# Fitting a nanobody to antibiotic biosynthesis monooxygenase

A surface that mixes charged and oily side chains poses an awkward problem. A binder gains by covering the oily parts, but pays for any charge it strips of water without supplying a partner. This site on antibiotic biosynthesis monooxygenase is such a surface, with acidic, basic and hydrophobic residues spread over helices and a strand.

Target sequence: MHAVIVSFTPQQGCADRLEALLLRQASDSLEKERHCQRFDVVRLRNENTFVLYELYRDEDAFRWHLETDHFHAFDQKSAPLVAEKKVLQGDLRQA

Starting nanobody: QVQLVESGGGLVQPGRSLRLSCAASGYLSEFLYAAWYRQAPGKQRELVASILIGGRTNYADSVKGRFTISRDNGKNTVYLQMNSLKPEDTAVYYCNVNFGQYWGQGTQVTVSS

The predicted pose of the binder on its target:
């Protein structure tokens, strides 16, 4: 399975608004994407950071995720709320 | 390893146009996301425009209708066409590929009489 790990650092004062968008994106992906297997949203303690753990069937399923209407809407709405975004990709070896 | 090289910046008069280019050197299997950010002195870096692998774009409200982001997948190059430039567009412009994985060194754009 294709794993995607994302970190978001919100802009000052934007953490709650960013969280709402992230939770909606998680719900939309799990409901609307056949090959999205997992979409966890973690808000770190004592840090201004969210970490996402996403699982897709394969790289093509992640590419499809990036082309969806709900991802585009999320990307557009979240862009002004995010100070930093990092994306890591890998193969799941042990679940 | 991938390096991004921006070009096309410079000094122009208000109302004129510039075209920025960002070329990736080295092996890059795919542009999943490309973006232009800008940073003016004393201000935070802000997103100007982005383009997703499927071709969908986003623009900052301040540049909508004036700027156009595009890419040439055959040359691993992303462009920013900047029309109707204003003094407020003065900044260093940075290319960003794959959601912050790669950043260019920046190119200066100065819009002044």
């Amino acid at each position: 399975m294709h794993a995607v790990i994302v970190s978001f650092t919100p802009q000052q004062g934007c953490a709650d608004r960013l969280e709402a968008l992230l939770l909606r994106q998680a719900s939309d992906s799990l409901e609307k994407e056949r090959h999205c297997q997992r979409f966890d949203v973690v808000r770190l303690r004592n840090e201004n950071t969210f970490v996402l753990y996403e699982l897709y069937r394969d790289e093509d399923a992640f590419r499809w995720h990036l082309e969806t209407d709900h991802f585009h809407a999320f990307d557009q709405k979240s862009a002004p709320l995010v100070a930093e975004k990092k994306v890591l990709q890998g193969d799941l070896r042990q679940a | 390893q991938v390096q991004l090289v921006e070009s096309g910046g410079g000094l122009v008069q208000p109302g004129r146009s510039l075209r920025l280019s960002c070329a990736a050197s080295g092996y890059l299997s795919e542009f999943l996301y490309a973006a232009w950010y800008r940073q003016a002195p004393g201000k935070q870096r802000e997103l100007v425009a982005s383009i997703l692998i499927g071709g969908r774009t986003n623009y900052a409200d301040s540049v909508k209708g004036r700027f156009t982001i595009s890419r040439d997948n055959g040359k691993n190059t992303v462009y920013l066409q900047m029309n109707s430039l204003k003094p407020e567009d003065t900044a260093v412009y940075y290319c960003n590929v794959n959601f912050g994985q790669y950043w260019g060194q920046g190119t200066q754009v100065t819009v002044s009489s």

All structures and outcomes here are computed, with each verdict resting on a model's interface score rather than an experiment. Numbering runs sequentially along each chain and follows no antibody scheme.

At the start, the nanobody's CDR1 loop pairs E30 with target R63, CDR2 lies along the helices, and CDR3 sets F99 between helix and strand. Each variant is built on, and compared with, the best design so far, called the template.

## CDR2 and the edge of CDR3

What does L52V+G54L do? In CDR2, L52 rests on target F71, while G54 only grazes target E67.

Prediction: Binding is expected to be much stronger, and this variant becomes the template. The pose shifts. V52 meets target L66, while L54 lies against target R63 and E67 and makes a backbone hydrogen bond to the latter. Binder Y33 also gains target F71 and D75. Those gains appear to outweigh binder N58 leaving target Q76 and binder E30 approaching the like charge of target E59. Neither mutation can be credited alone.

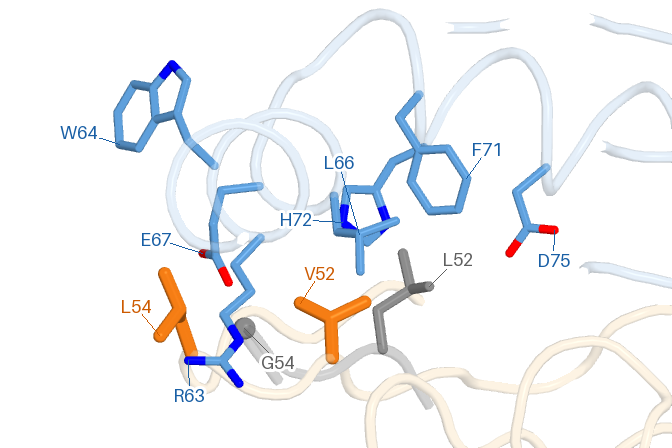
L52V+G54L, with old side chains in gray, new ones in orange and target residues, including R63, L66, E67 and F71, in blue. Dashes in these pictures mark polar contacts in a single prediction; a bond that most other predictions lack is treated as absent in the text.

Does Q101T matter? Q101, in CDR3, has no stable partner on the target.

Prediction: The score is essentially unchanged, so the template stays. T101 just brushes target K85, probably too lightly to count, and binder L54 loses its backbone hydrogen bond.

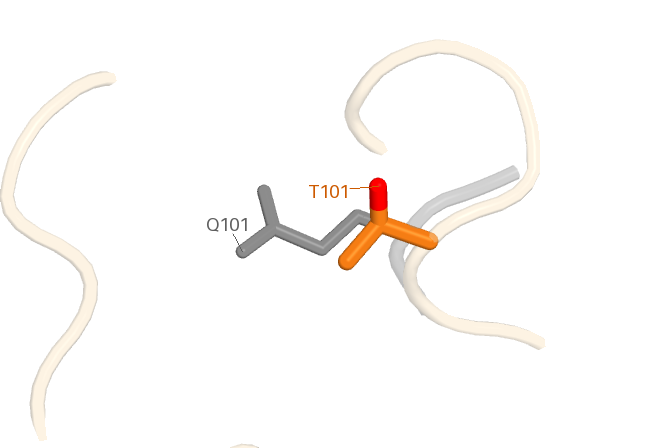
Q101T, with no target residue close enough to draw.

What about I53V, which trims a CDR2 side chain resting on target R63?

Prediction: The mutation is expected to help, and it joins the template. V53 still meets R63, while binder L54 loses its backbone bond to target E67. These contacts do not explain the gain.

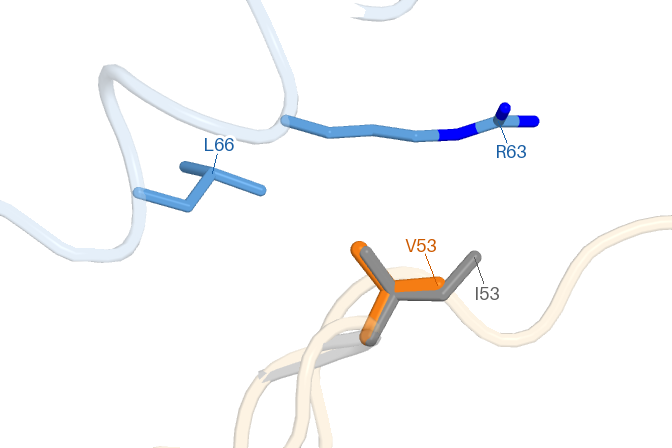
I53V beside target R63 and L66.

How does S50K+R56N fare? In CDR2, S50 skims target H72 and D75. R56 lies across target E67, D69 and H72, with backbone hydrogen bonds at E67 and a salt bridge to D69.

Prediction: Predicted affinity falls sharply, and the pair is dropped. K50 forms a salt bridge with target D75 and a hydrogen bond with H72. N56 keeps target E67 but gives up D69 and H72. A new charge pair may not replace arginine's long reach, although the lysine could carry its own cost.

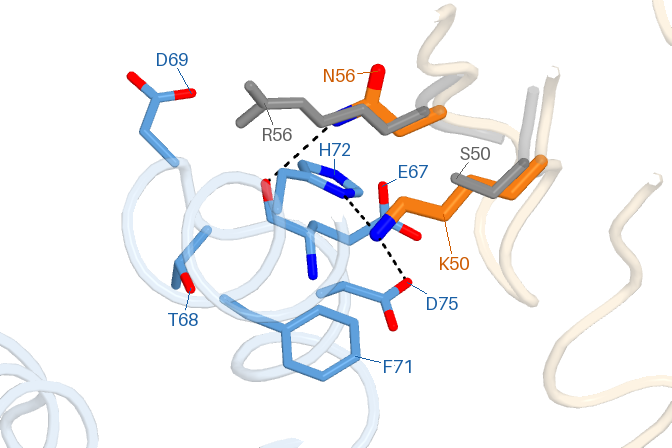
S50K+R56N near target E67, D69, H72 and D75.

## Where helix meets strand

What happens with F99E? The ring of F99, in CDR3, sits against target L66, K85 and V87.

Prediction: Computed binding is far weaker, so F99 stays. E99 makes a salt bridge to target K85 and still touches V87, but loses L66. The bridge probably cannot repay the cost of placing a charge among hydrophobic side chains.

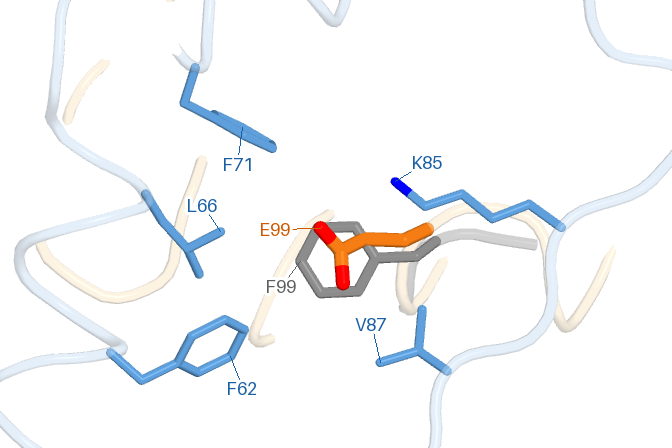
F99E among target F62, L66, F71, K85 and V87.

And Y59S+F99Y? Binder Y59, in CDR2, hardly reaches target Q76, while F99 covers target L66, K85 and V87.

Prediction: This variant is far inferior by the score and is set aside. S59 still grazes Q76, and Y99 keeps the old contacts while adding target F62 and F71. The contacts offer no clear reason for the loss. Burying a hydroxyl may be costly, but either mutation could be responsible.

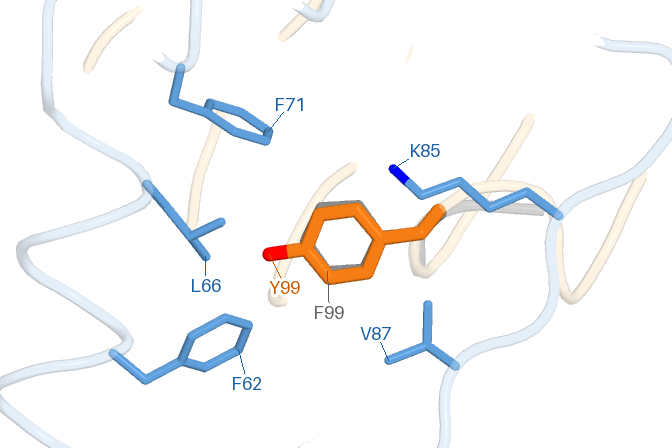
F99Y with target F62, L66, F71, K85 and V87.

How does Q101T behave now that the template carries V53? Binder Q101 still has no lasting target contact.

Prediction: Predicted binding holds level, and Q101 is retained. T101 finds no partner either, which suggests a position outside the working interface.

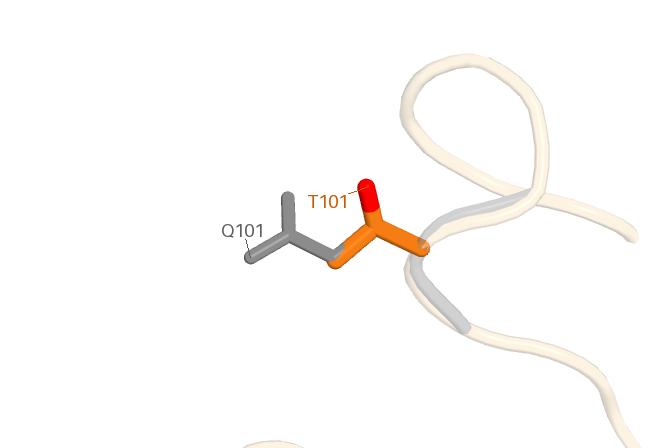
Q101T, with no target residue within drawing range.

What comes of L32N+F99Y? L32, in CDR1, lightly touches target F62, R63, L66 and Q89, and F99 leans on target L66, K85 and V87.

Prediction: The pair is expected to hurt badly and is discarded. The nanobody cannot be placed reliably, so its new contacts are unknown. Both mutations add polarity near hydrophobic target residues, a plausible but unproven cause.

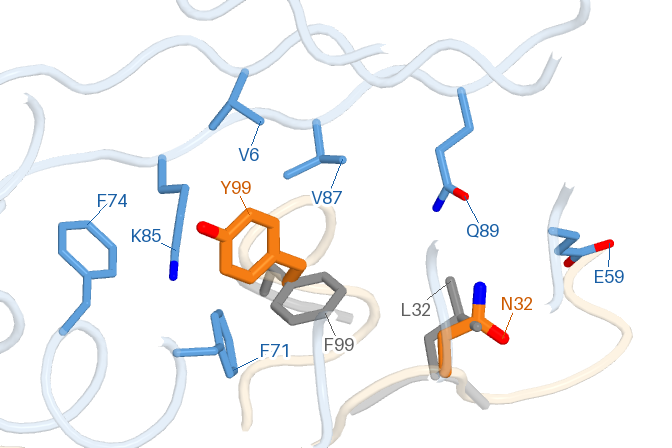
L32N+F99Y, drawn with target residues including E59, F71, K85 and V87.

Does N58G+G100D shift the balance? N58, in CDR2, rests on target H72 and hydrogen bonds to Q76. G100, in CDR3, grazes target K85.

Prediction: Predicted affinity hardly moves, and the template stands. D100 contacts target K85 and K86 and bonds to the backbone of V87, while G58 nearly lets go of H72 and Q76. Framework residues Q44 and R45 also lose target P80 and V82. Gains and losses may cancel.

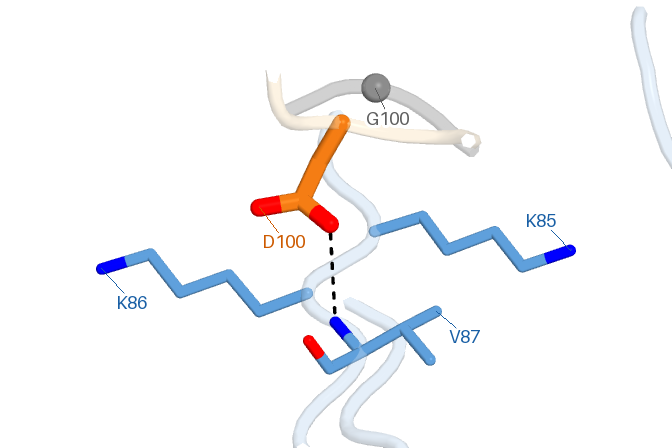
G100D beside target K85, K86 and V87.

## Along the helical face

What is the effect of Y33S? Y33, in CDR1, lies against target F71 and D75 and hydrogen bonds to D75.

Prediction: The mutation is predicted to diminish binding greatly, so Y33 remains. S33 makes no steady contact, and framework contacts with target D75, P80 and V82 disappear too. Serine keeps a hydroxyl, but apparently lacks the reach to deliver it and the ring to cover F71.

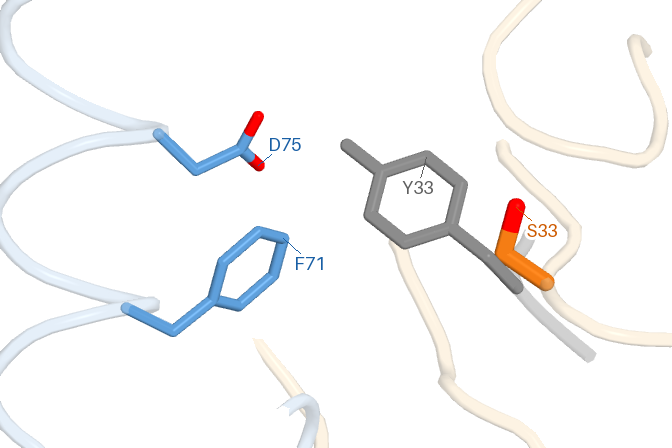
Y33S facing target F71 and D75.

How about Y33I+L54N? Binder Y33 engages target F71 and D75, while binder L54 lies along target R63 and E67.

Prediction: Modelled affinity drops steeply, and neither mutation is kept. No trustworthy pose emerges. Isoleucine cannot make tyrosine's hydrogen bond, and asparagine offers less nonpolar surface than leucine, so either or both might be to blame.

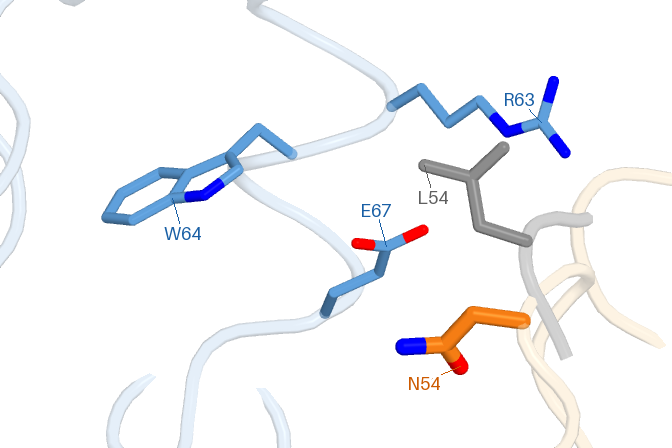
L54N near target R63, W64 and E67.

What does S50N change? Binder S50 sits at the limit of contact with target H72 and D75.

Prediction: Binding is expected to stay about the same, leaving the template as it is. N50 hydrogen bonds to both residues, and binder V52 gains target H72. The new bonds may merely replace those these groups make with water.

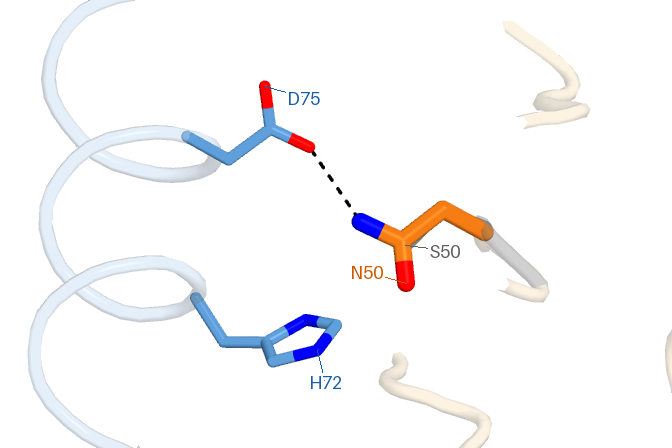
S50N next to target H72 and D75.

Does Y59N make a difference? Binder Y59 has only a glancing contact with target Q76.

Prediction: The variant roughly ties with the template and is not adopted. N59 touches Q76 just as faintly. This tolerance hints that F99Y drove the loss in Y59S+F99Y, though serine and asparagine need not behave alike.

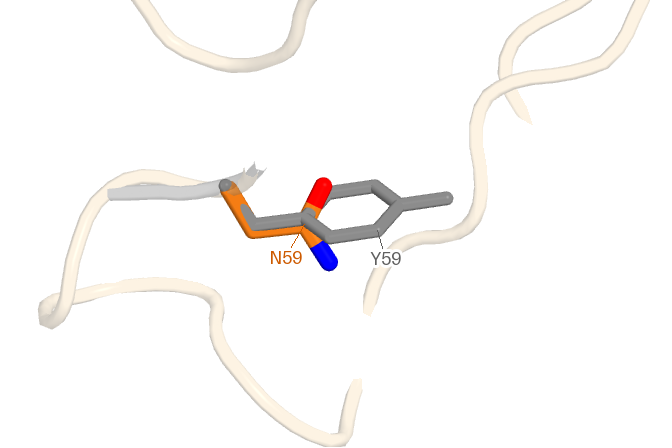
Y59N, with no target residue near enough to show.

## Within CDR1

What follows from L28I? Binder L28 makes no consistent contact with the target.

Prediction: Predicted affinity rises, and I28 enters the template. It has no steady partner either, so contacts cannot account for the result. Branching closer to the backbone might subtly shape the loop.

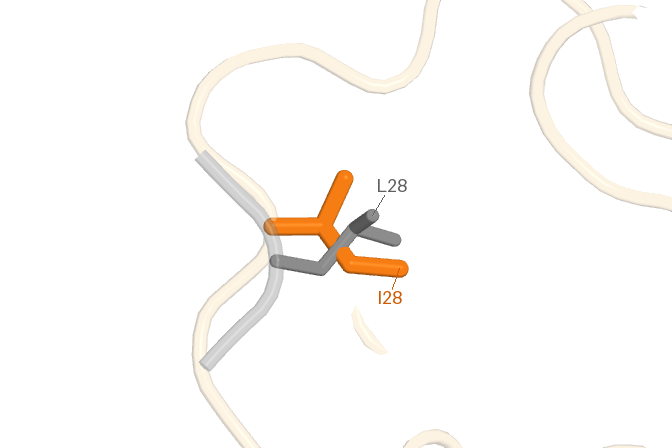
L28I, with no target residue close enough to appear.

How does L32W play out? Binder L32 only brushes target F62, R63, L66 and Q89.

Prediction: The mutation is predicted to boost binding and is carried forward. W32 settles against target E59, F62, R63 and Q89, although binder F99 loses contact with target F71. The broad indole ring likely fills space that leucine leaves open.

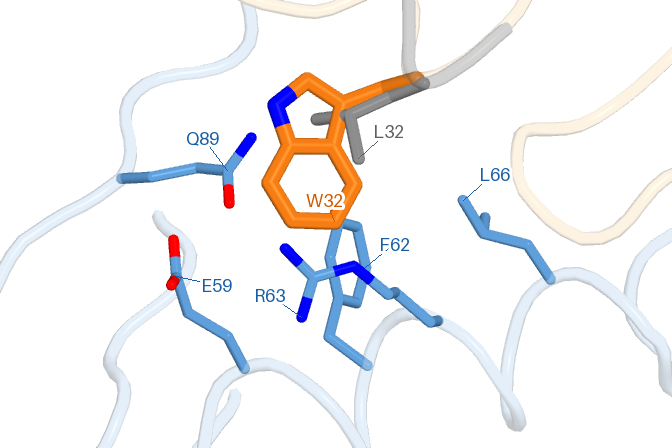
L32W among target E59, F62, R63, L66 and Q89.

What about Y33R? Binder Y33 covers target F71 and hydrogen bonds to the acidic D75.

Prediction: Predicted binding is weaker, and the template keeps Y33. R33 forms a salt bridge with D75 but leaves F71, and binder L47 loses a backbone bond to target Q76. As with serine, the inference is that this position needs ring packing as well as a polar tip.

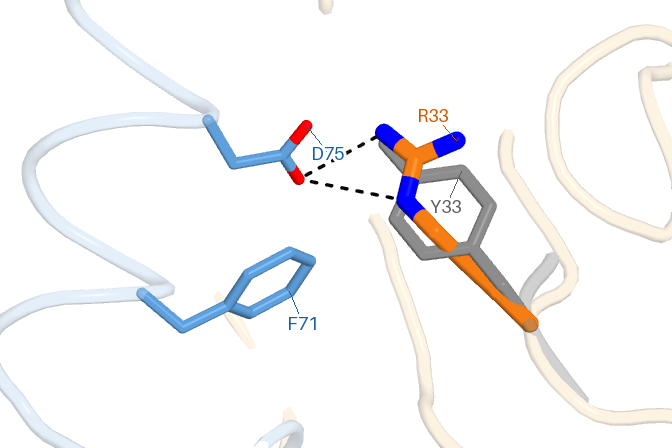
Y33R beside target F71 and D75.

## What this target wants

The best design carries L28I+L32W+L52V+I53V+G54L. Its interface is confidently modelled, and its predicted binding is far stronger than the starting nanobody's.

Final sequence: QVQLVESGGGLVQPGRSLRLSCAASGYISEFWYAAWYRQAPGKQRELVASIVVLGRTNYADSVKGRFTISRDNGKNTVYLQMNSLKPEDTAVYYCNVNFGQYWGQGTQVTVSS

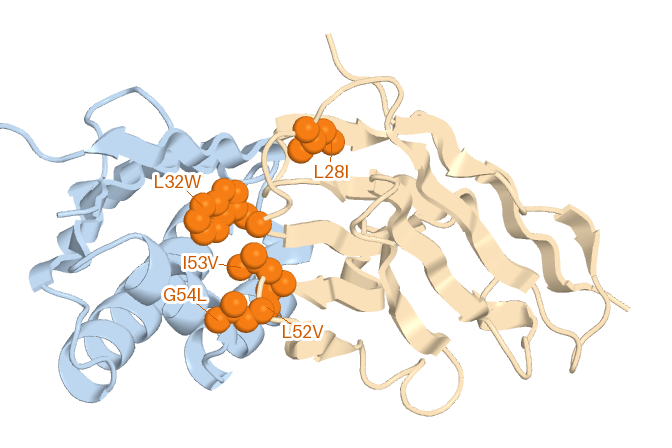
The final complex, with the target in pale blue, the binder in pale orange and side chains that differ from the start as orange spheres.

The predictions favor aromatic residues at three binder positions: tryptophan at 32 against target F62 and R63, tyrosine at 33 spanning target F71 and D75, and phenylalanine at 99 on target F62, L66 and V87.

In CDR2, they favor compact valines at 52 and 53 together with leucine at 54, covering the target helix from R63 to E67, and they retain R56 paired with target D69. Binder E30 pairs with target R63, and framework residues Q44, R45 and L47 extend the interface. Isoleucine is preferred at 28 for unclear reasons, while S50N, Y59N and Q101T make little difference.

The predictions argue against shrinking binder Y33, trading the rings at 33 or 99 for charges and, less certainly, adding a hydroxyl at 99 or shortening R56. On this surface, a new salt bridge is not expected to make up for lost packing.